Engineer: The target is an LpdD-like chaperone-like domain-containing protein from Eubacteriales, possibly just one domain of it: MINHTELTAGKGRFKVTLFLQETGGHGLCCFLTGGERPHVGGTVLASLSERVNDGGMTCNLWNIPLPGHKDSYLAEKLAKTLCLATNQPVAITAGLHVDNASEEDIQLLVSNGCDTVAQYLQLIGKEG

The starting binder is a nanobody, numbered sequentially along its chain: QVQLQESGGGLVQAGGSLRLSCATSTHLSNLKGMAWFRQAPGKEREFVAVLLLKIRDTDYANSVKNRFTISRDNAKNTVYLQMNSLKPEDTAVYYCAASKKYSLFYTPERFDNWGQGTQVTVSS

Co-folded model of the target and the binder:
Amino acid sequence: MINHTELTAGKGRFKVTLFLQETGGHGLCCFLTGGERPHVGGTVLASLSERVNDGGMTCNLWNIPLPGHKDSYLAEKLAKTLCLATNQPVAITAGLHVDNASEEDIQLLVSNGCDTVAQYLQLIGKEG
Amino acid sequence: QVQLQESGGGLVQAGGSLRLSCATSTHLSNLKGMAWFRQAPGKEREFVAVLLLKIRDTDYANSVKNRFTISRDNAKNTVYLQMNSLKPEDTAVYYCAASKKYSLFYTPERFDNWGQGTQVTVSS
Repeated sequence: MINHTELTAGKGRFKVTLFLQETGGHGLCCFLTGGERPHVGGTVLASLSERVNDGGMTCNLWNIPLPGHKDSYLAEKLAKTLCLATNQPVAITAGLHVDNASEEDIQLLVSNGCDTVAQYLQLIGKEG
Repeated sequence: QVQLQESGGGLVQAGGSLRLSCATSTHLSNLKGMAWFRQAPGKEREFVAVLLLKIRDTDYANSVKNRFTISRDNAKNTVYLQMNSLKPEDTAVYYCAASKKYSLFYTPERFDNWGQGTQVTVSS
């Protein structure tokens, strides 16, 4: 069965939503959006790879940010998390924005974004 | 308030290993981040390692990458720092810190609760 999943965290102008499309084991396609203006801030593709220095598992990452956006850094972290947890390639486009955001506002959006992925991992029995 | 208690510090020769423990008064599922910081005399408290608990992610300061490993034992509500290939520059008081929120920036103000610290001394 191929599922579409929507998960939310936070409230009001700090609400973040993860839209996640499964492909039956051949990848996850995700849109992480939140705050006051939906947008494309960056896109990351993650695939499994071996670390050069010790042969442990990590992900190759292709990060395509729009300039100055923390969205792609968060997307990078979460794509790697999902890739390693599910053994699938993962694409995440992220767009998180709150006008005149303080450092604390940005951290709240980040925390809410992480929470949506944590919810997905719990849903599929892969939480840490 | 969450209580944190570090242990495992001590004196070790350069090239040696130590494992630090941080026991928490709450189940780790109630927390989102656990981190280690260190402070050498006359210096600012600096980030060492972080574990983002529910999203199964870790990060390390460049100076300790590939030598230190952060891990956890959920049954004991404890986070560990395994320190290998220790250098005199690693000499510091090591602090455990906890947060109920995720962060991408691992500065001391991002953490809500702190332990008392444990001394690590690496002799040449």

Where do they meet?

Analyst: Mostly on the target's helices, along Tyr73 to Ala85 and Glu103 to Leu121, with the tail from Lys126 to Gly128 alongside. The binder's CDR2 lies against target Lys77, Thr81 and Ala118, CDR3 reaches Tyr73, Gln107 and Ser111, and Lys32 in CDR1 forms a salt bridge with target Asp115. All structures and changes in binding here are computed, and none is measured.

Engineer: What does the mutation Arg56His in CDR2 do?

Analyst: The candidate scores level with the starting design, which remains the incumbent. Like arginine, histidine hydrogen-bonds to the backbone of target Lys126 and rests against Gly128. An added contact with Glu127 brings no evident benefit.

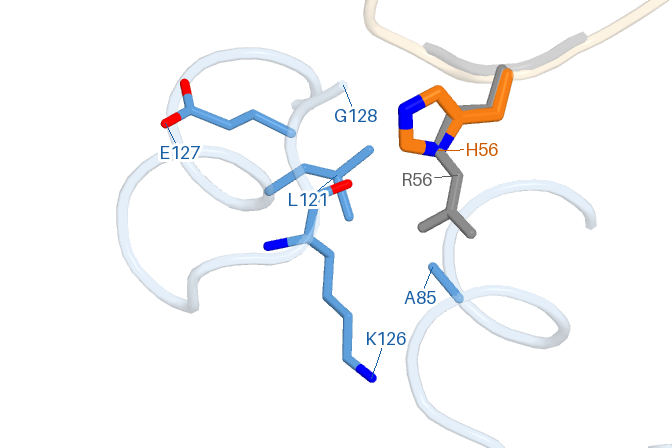
Arg56His near target Lys126, Glu127 and Gly128, with the old side chain gray, the new one orange and target residues blue. Each close-up shows one of several predicted models, with close polar atoms joined by dashes; the text follows the consensus of the predictions, so the two can differ.

Engineer: And Tyr102Leu with Arg110Asn, both in CDR3?

Analyst: The calculation strongly disfavors the pair and cannot place the binder reliably. In the incumbent, Tyr102 lies across target Ser111, Cys114 and Asp115, with a backbone hydrogen bond to Ser111, while Arg110 makes salt bridges with target Glu103 and Glu104. Either replacement could be responsible.

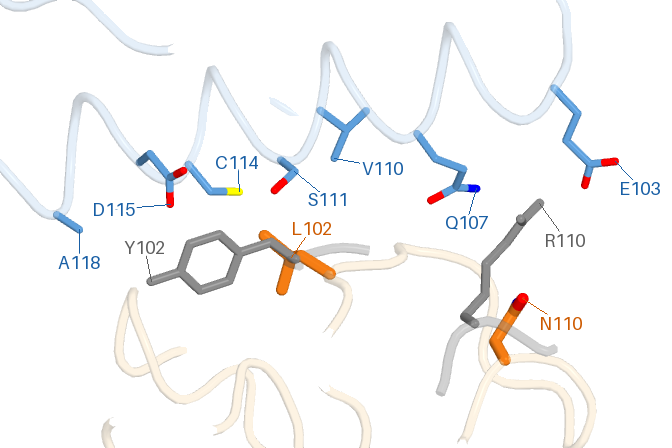
Tyr102Leu and Arg110Asn with target Glu103, Gln107, Ser111, Cys114 and Asp115.

Engineer: How does Ile55Leu fare in CDR2?

Analyst: It comes out ahead in the prediction and becomes the incumbent. Leucine keeps isoleucine's contacts with target Cys114, Val117 and Ala118, although the backbone hydrogen bond to Thr81 goes, as does the salt bridge from binder Asp59 to target Lys77. Those losses don't explain a gain; perhaps leucine's branching fits this nonpolar patch better.

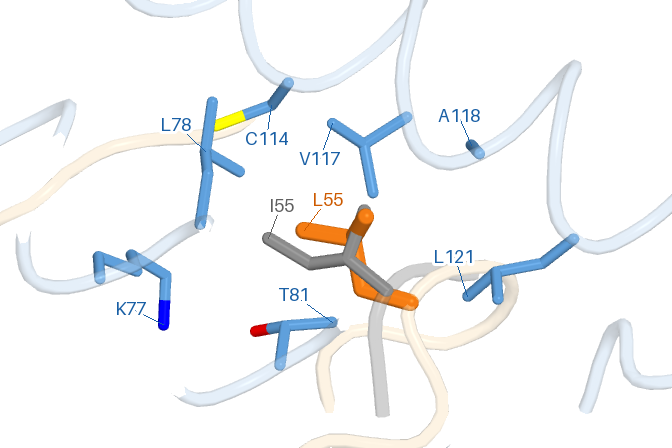
Ile55Leu among target Thr81, Cys114, Val117 and Ala118.

Engineer: What about its neighbors, Leu53Val with Lys54Gly?

Analyst: Together they are predicted to boost binding, and both are carried forward. Position 53 has no lasting target contact as either residue, and position 54 only grazes target Ala118 and Leu121 before and after. Shedding bulk may let the loop settle, but neither mutation can be credited alone.

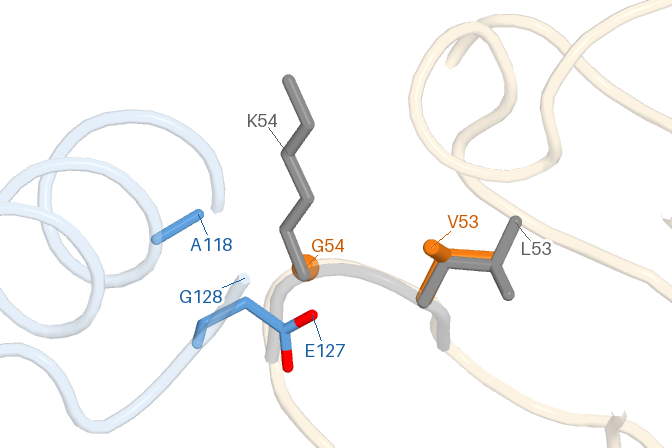
Leu53Val and Lys54Gly near target Ala118, Glu127 and Gly128.

Engineer: Suppose the acid in CDR2 is lengthened, Asp57Glu.

Analyst: Predicted binding is essentially unchanged, so Asp57 stays. Glutamate preserves the salt bridge with target Lys77 and adds a hydrogen bond to Thr81. The longer chain's flexibility may offset that extra bond.

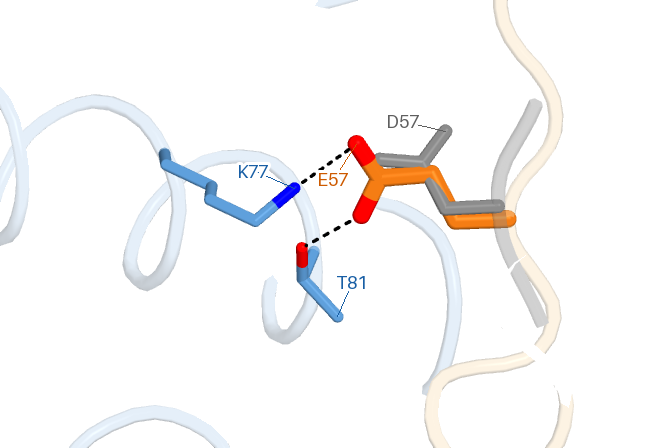
Asp57Glu beside target Lys77 and Thr81.

Engineer: What happens with Gly54Ser?

Analyst: This candidate scores below the incumbent. Serine brushes target Ala118 and Leu121, as glycine does, and also Glu127. Such faint contacts say little, but the loop may need a backbone shape that glycine adopts more easily.

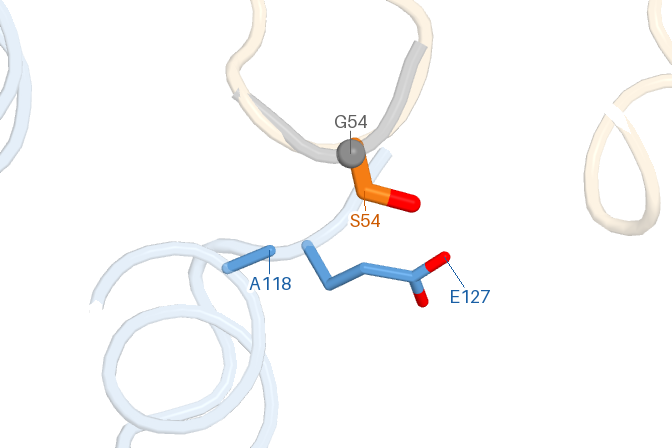
Gly54Ser near target Ala118 and Glu127.

Engineer: Over in CDR3, what does Tyr106Ala do?

Analyst: It falls far behind in the prediction. Tyrosine only skims target Lys77, yet with alanine that contact fades and the binder sits differently. The ring may support the shape of CDR3, which would make it more important than its target contact suggests.

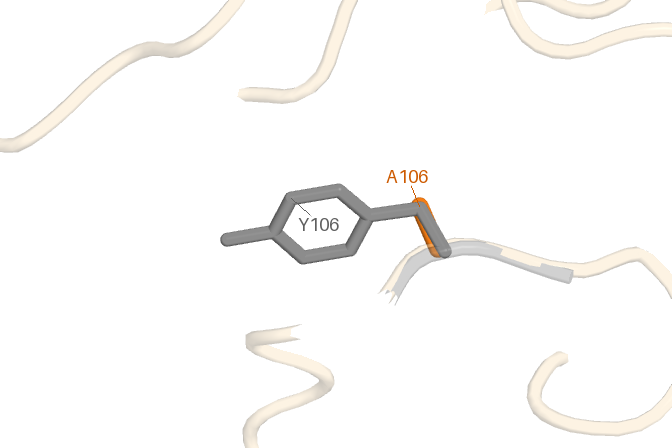
Tyr106Ala, with the old binder laid onto the new pose and no target residue close enough to draw.

Engineer: How about a larger ring, Tyr102Trp?

Analyst: That is predicted to diminish binding sharply. Tryptophan still covers target Ser111, Cys114 and Asp115, but the backbone hydrogen bond to Ser111 is lost, possibly because the bulkier ring displaces the loop. New contacts elsewhere, from binder Arg56 and Arg72 to target Gly128 and from binder Asp59 to target Lys77, do not compensate.

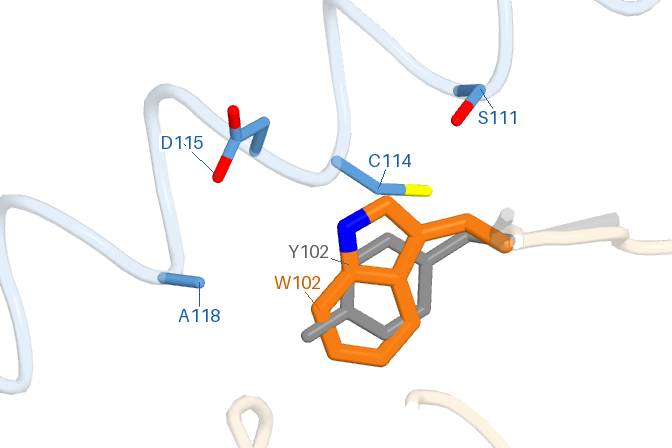
Tyr102Trp against target Ser111, Cys114, Asp115 and Ala118.

Engineer: And Ser29Tyr in CDR1?

Analyst: The calculation has no real preference, so serine stays. It has no persistent target contact, whereas tyrosine reaches target Glu127, and binder Arg56 and Arg72 pick up Gly128. Touching this tail seems to be worth little.

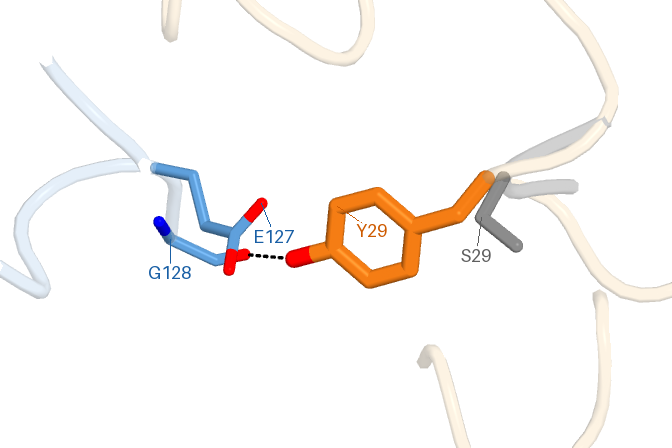
Ser29Tyr near target Glu127 and Gly128.

Engineer: Where does Gly54Asp land?

Analyst: Behind the incumbent in the prediction. The binder shifts, and glycine's light contacts with target Ala118 and Leu121 give way to a glancing one with Lys126. Since neutral serine also loses, the trouble may be having a side chain here, more than its charge.

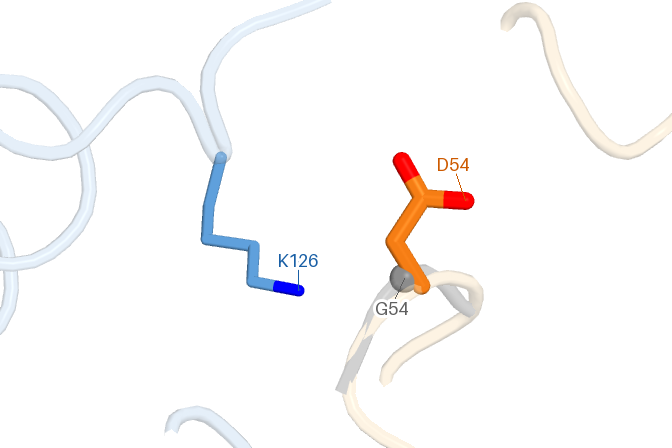
Gly54Asp near target Lys126, with the old binder laid onto the new pose.

Engineer: What about a small polar residue, Tyr102Asn?

Analyst: It scores far below the incumbent. Asparagine retains the backbone hydrogen bond to target Ser111 and the contacts with Ser111 and Cys114, and it hydrogen-bonds to Asp115 where the ring lay against it. Binder Leu55, Leu104 and Phe105 even gain contacts. So the backbone bond is not enough; with tryptophan also losing, this spot seems to suit a ring of tyrosine's size.

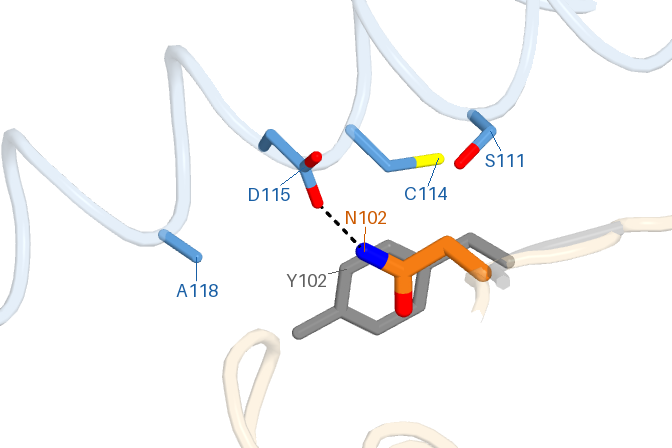
Tyr102Asn beside target Ser111, Cys114, Asp115 and Ala118.

Engineer: Next door, what does Ser103Gly do?

Analyst: It is disfavored by the calculation. Serine's hydrogen bond to target Gln107 disappears, and glycine only just reaches target Lys77 and Val110. Losing the hydroxyl and loosening the loop could both contribute, despite added contacts from binder Arg56 and Arg72 to target Gly128.

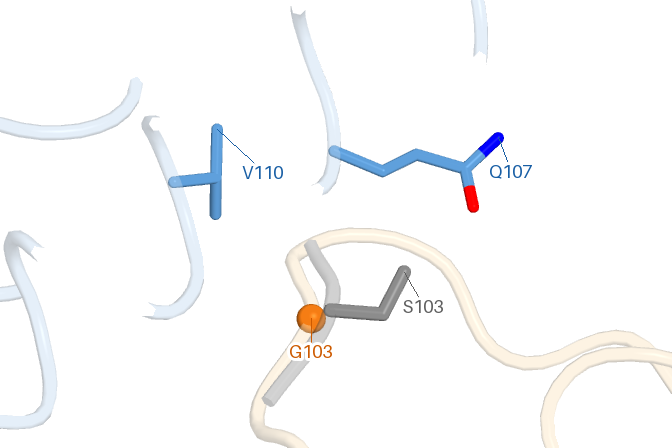
Ser103Gly near target Gln107 and Val110.

Engineer: And an acid in CDR1, Ser29Asp?

Analyst: It scores on a par with the incumbent and is not kept. Neither serine nor aspartate engages the target consistently, which fits a tolerant position at the rim.

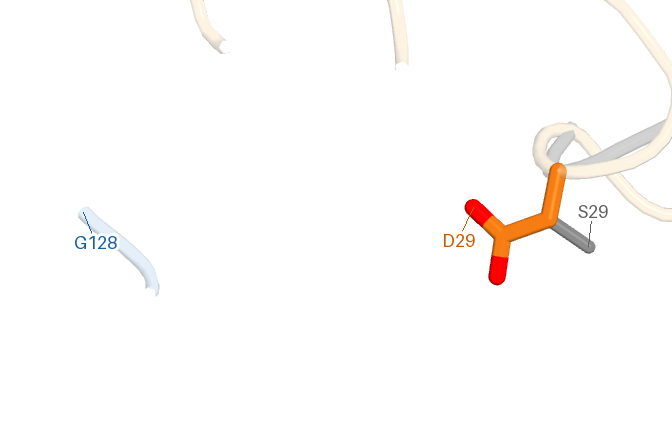
Ser29Asp near target Gly128.

Engineer: What if Tyr102Asn is combined with Leu104Ile?

Analyst: The pair comes out behind in the prediction, though by less than Tyr102Asn alone. Asn102 again hydrogen-bonds to target Ser111 and Asp115, and Ile104 meets the same target residues as leucine: Tyr73, Leu74, Lys77 and Val110. Isoleucine seems acceptable in this setting, but it does not make up for the missing ring.

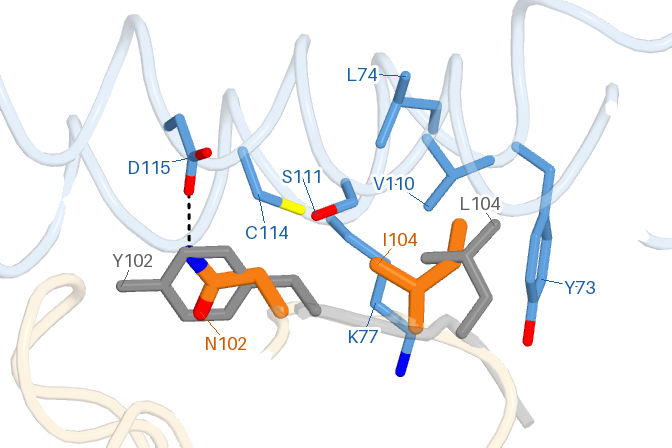
Tyr102Asn and Leu104Ile with target Tyr73, Leu74, Lys77, Val110, Ser111 and Asp115.

Engineer: Back in CDR2, how does Arg56Pro do?

Analyst: It is favored by the calculation and becomes the incumbent. Arginine by now only grazes target Lys126 and Glu127, whereas proline nestles against Thr81 and Leu121. Binder Asp57 trades its salt bridge with target Lys77 for a hydrogen bond and close contact with Thr81, and binder Tyr106 now hydrogen-bonds to Lys77. Binder Leu55 lets go of target Thr81 and Cys114. A compact, rigid residue on the helices plausibly offers more than a flexible one by the tail.

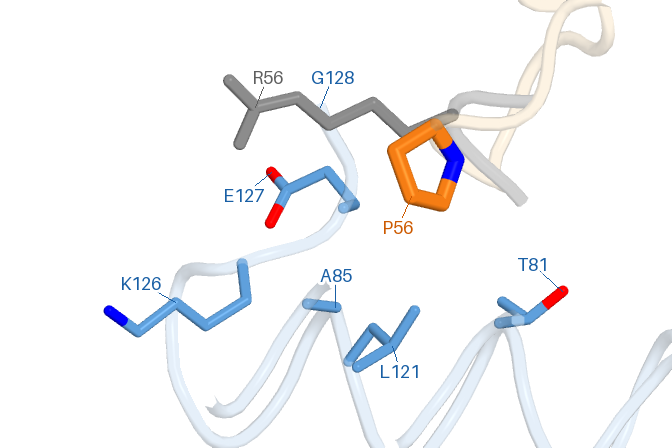
Arg56Pro with target Thr81, Leu121, Lys126 and Glu127.

Engineer: What does Leu104Gln do in CDR3?

Analyst: The candidate scores far below the incumbent, and no dependable binding position emerges. Leucine sits among target Tyr73, Leu74, Val110 and Lys77, whose side chain is nonpolar for most of its length. An amide there would probably give up water without finding good partners.

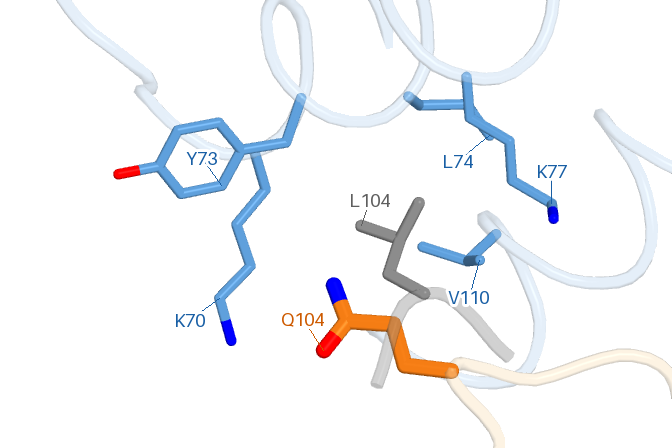
Leu104Gln near target Tyr73, Leu74, Lys77 and Val110, with the variant laid onto the earlier design's pose.

Engineer: And removing two CDR3 charges, Lys101Gln with Arg110Asn?

Analyst: The prediction is about even, so the incumbent stands. Gln101 touches target Ser111 as lysine does. Asn110 loses the salt bridge with target Glu103 and keeps only a faint contact with Gln107, while binder Ser103 and the Tyr102 backbone gain hydrogen bonds to Gln107. Arg110 looks dispensable here, which points toward Tyr102Leu as the cause of the earlier pair's loss, although the background differs.

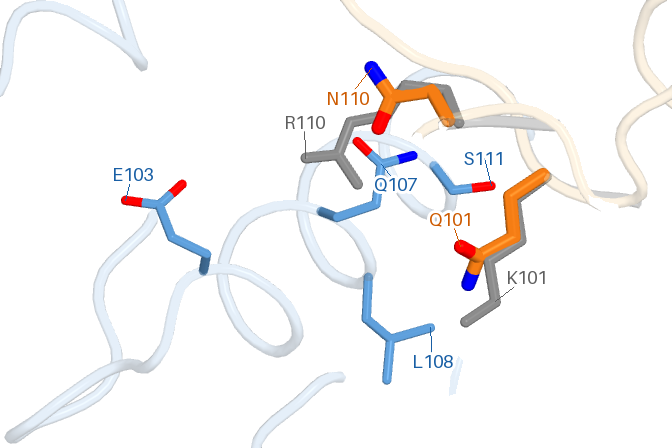
Lys101Gln and Arg110Asn with target Glu103, Gln107, Leu108 and Ser111.

Engineer: What about Leu55Glu together with Leu104Gln?

Analyst: They are predicted to diminish binding severely, and the binder's placement is uncertain. Polar groups replace both Leu55, which rests on target Val117 and Ala118, and Leu104 in its nonpolar patch. Leu104Gln does as much alone, so the glutamate's own effect cannot be read.

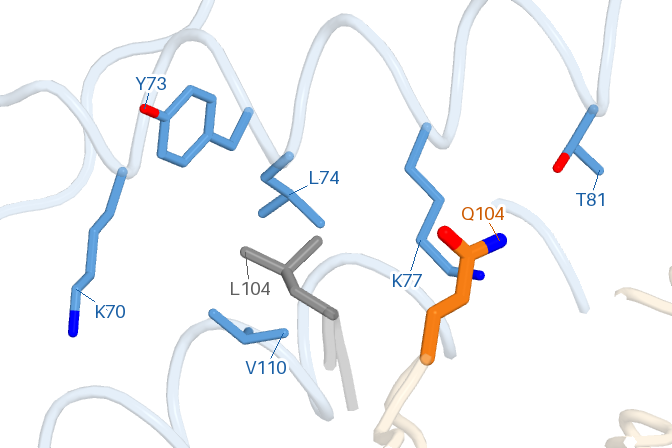
Leu104Gln from this pair near target Tyr73, Leu74, Lys77 and Val110, with the variant laid onto the earlier design's pose.

Engineer: Which design is best overall?

Analyst: The one carrying Leu53Val, Lys54Gly, Ile55Leu and Arg56Pro, all in CDR2. It scores far above the start, and its interface is predicted with confidence: QVQLQESGGGLVQAGGSLRLSCATSTHLSNLKGMAWFRQAPGKEREFVAVLLVGLPDTDYANSVKNRFTISRDNAKNTVYLQMNSLKPEDTAVYYCAASKKYSLFYTPERFDNWGQGTQVTVSS

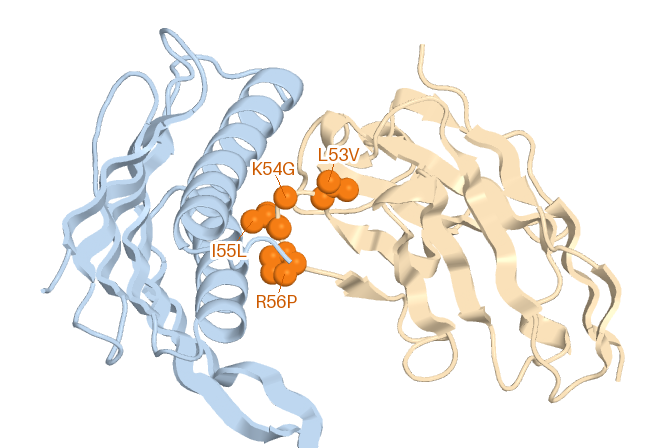
The whole final complex, with the target pale blue, the binder pale orange and side chains that differ from the start as orange spheres.

Engineer: So what does this target want from a binder?

Analyst: The predictions favor close-fitting side chains on its helices. In CDR3, that means Tyr102 across target Ser111, Cys114 and Asp115, and an aliphatic residue such as Leu104 against target Tyr73, Leu74, Lys77 and Val110. They also favor keeping the hydroxyl of Ser103 and the ring of Tyr106. In CDR2, they prefer glycine at 54, leucine at 55 on target Val117 and Ala118, and proline at 56 on target Thr81 and Leu121. The binder's Lys32 keeps its salt bridge with target Asp115, though its worth is untested.

The calculation disfavors a larger or smaller residue at 102, glutamine at 104, serine or aspartate at 54, and stripping the side chain from 103 or 106. Binder positions 29, 57, 101 and 110 tolerate the mutations tried, and extra contacts with the target's tail bring no predicted gain.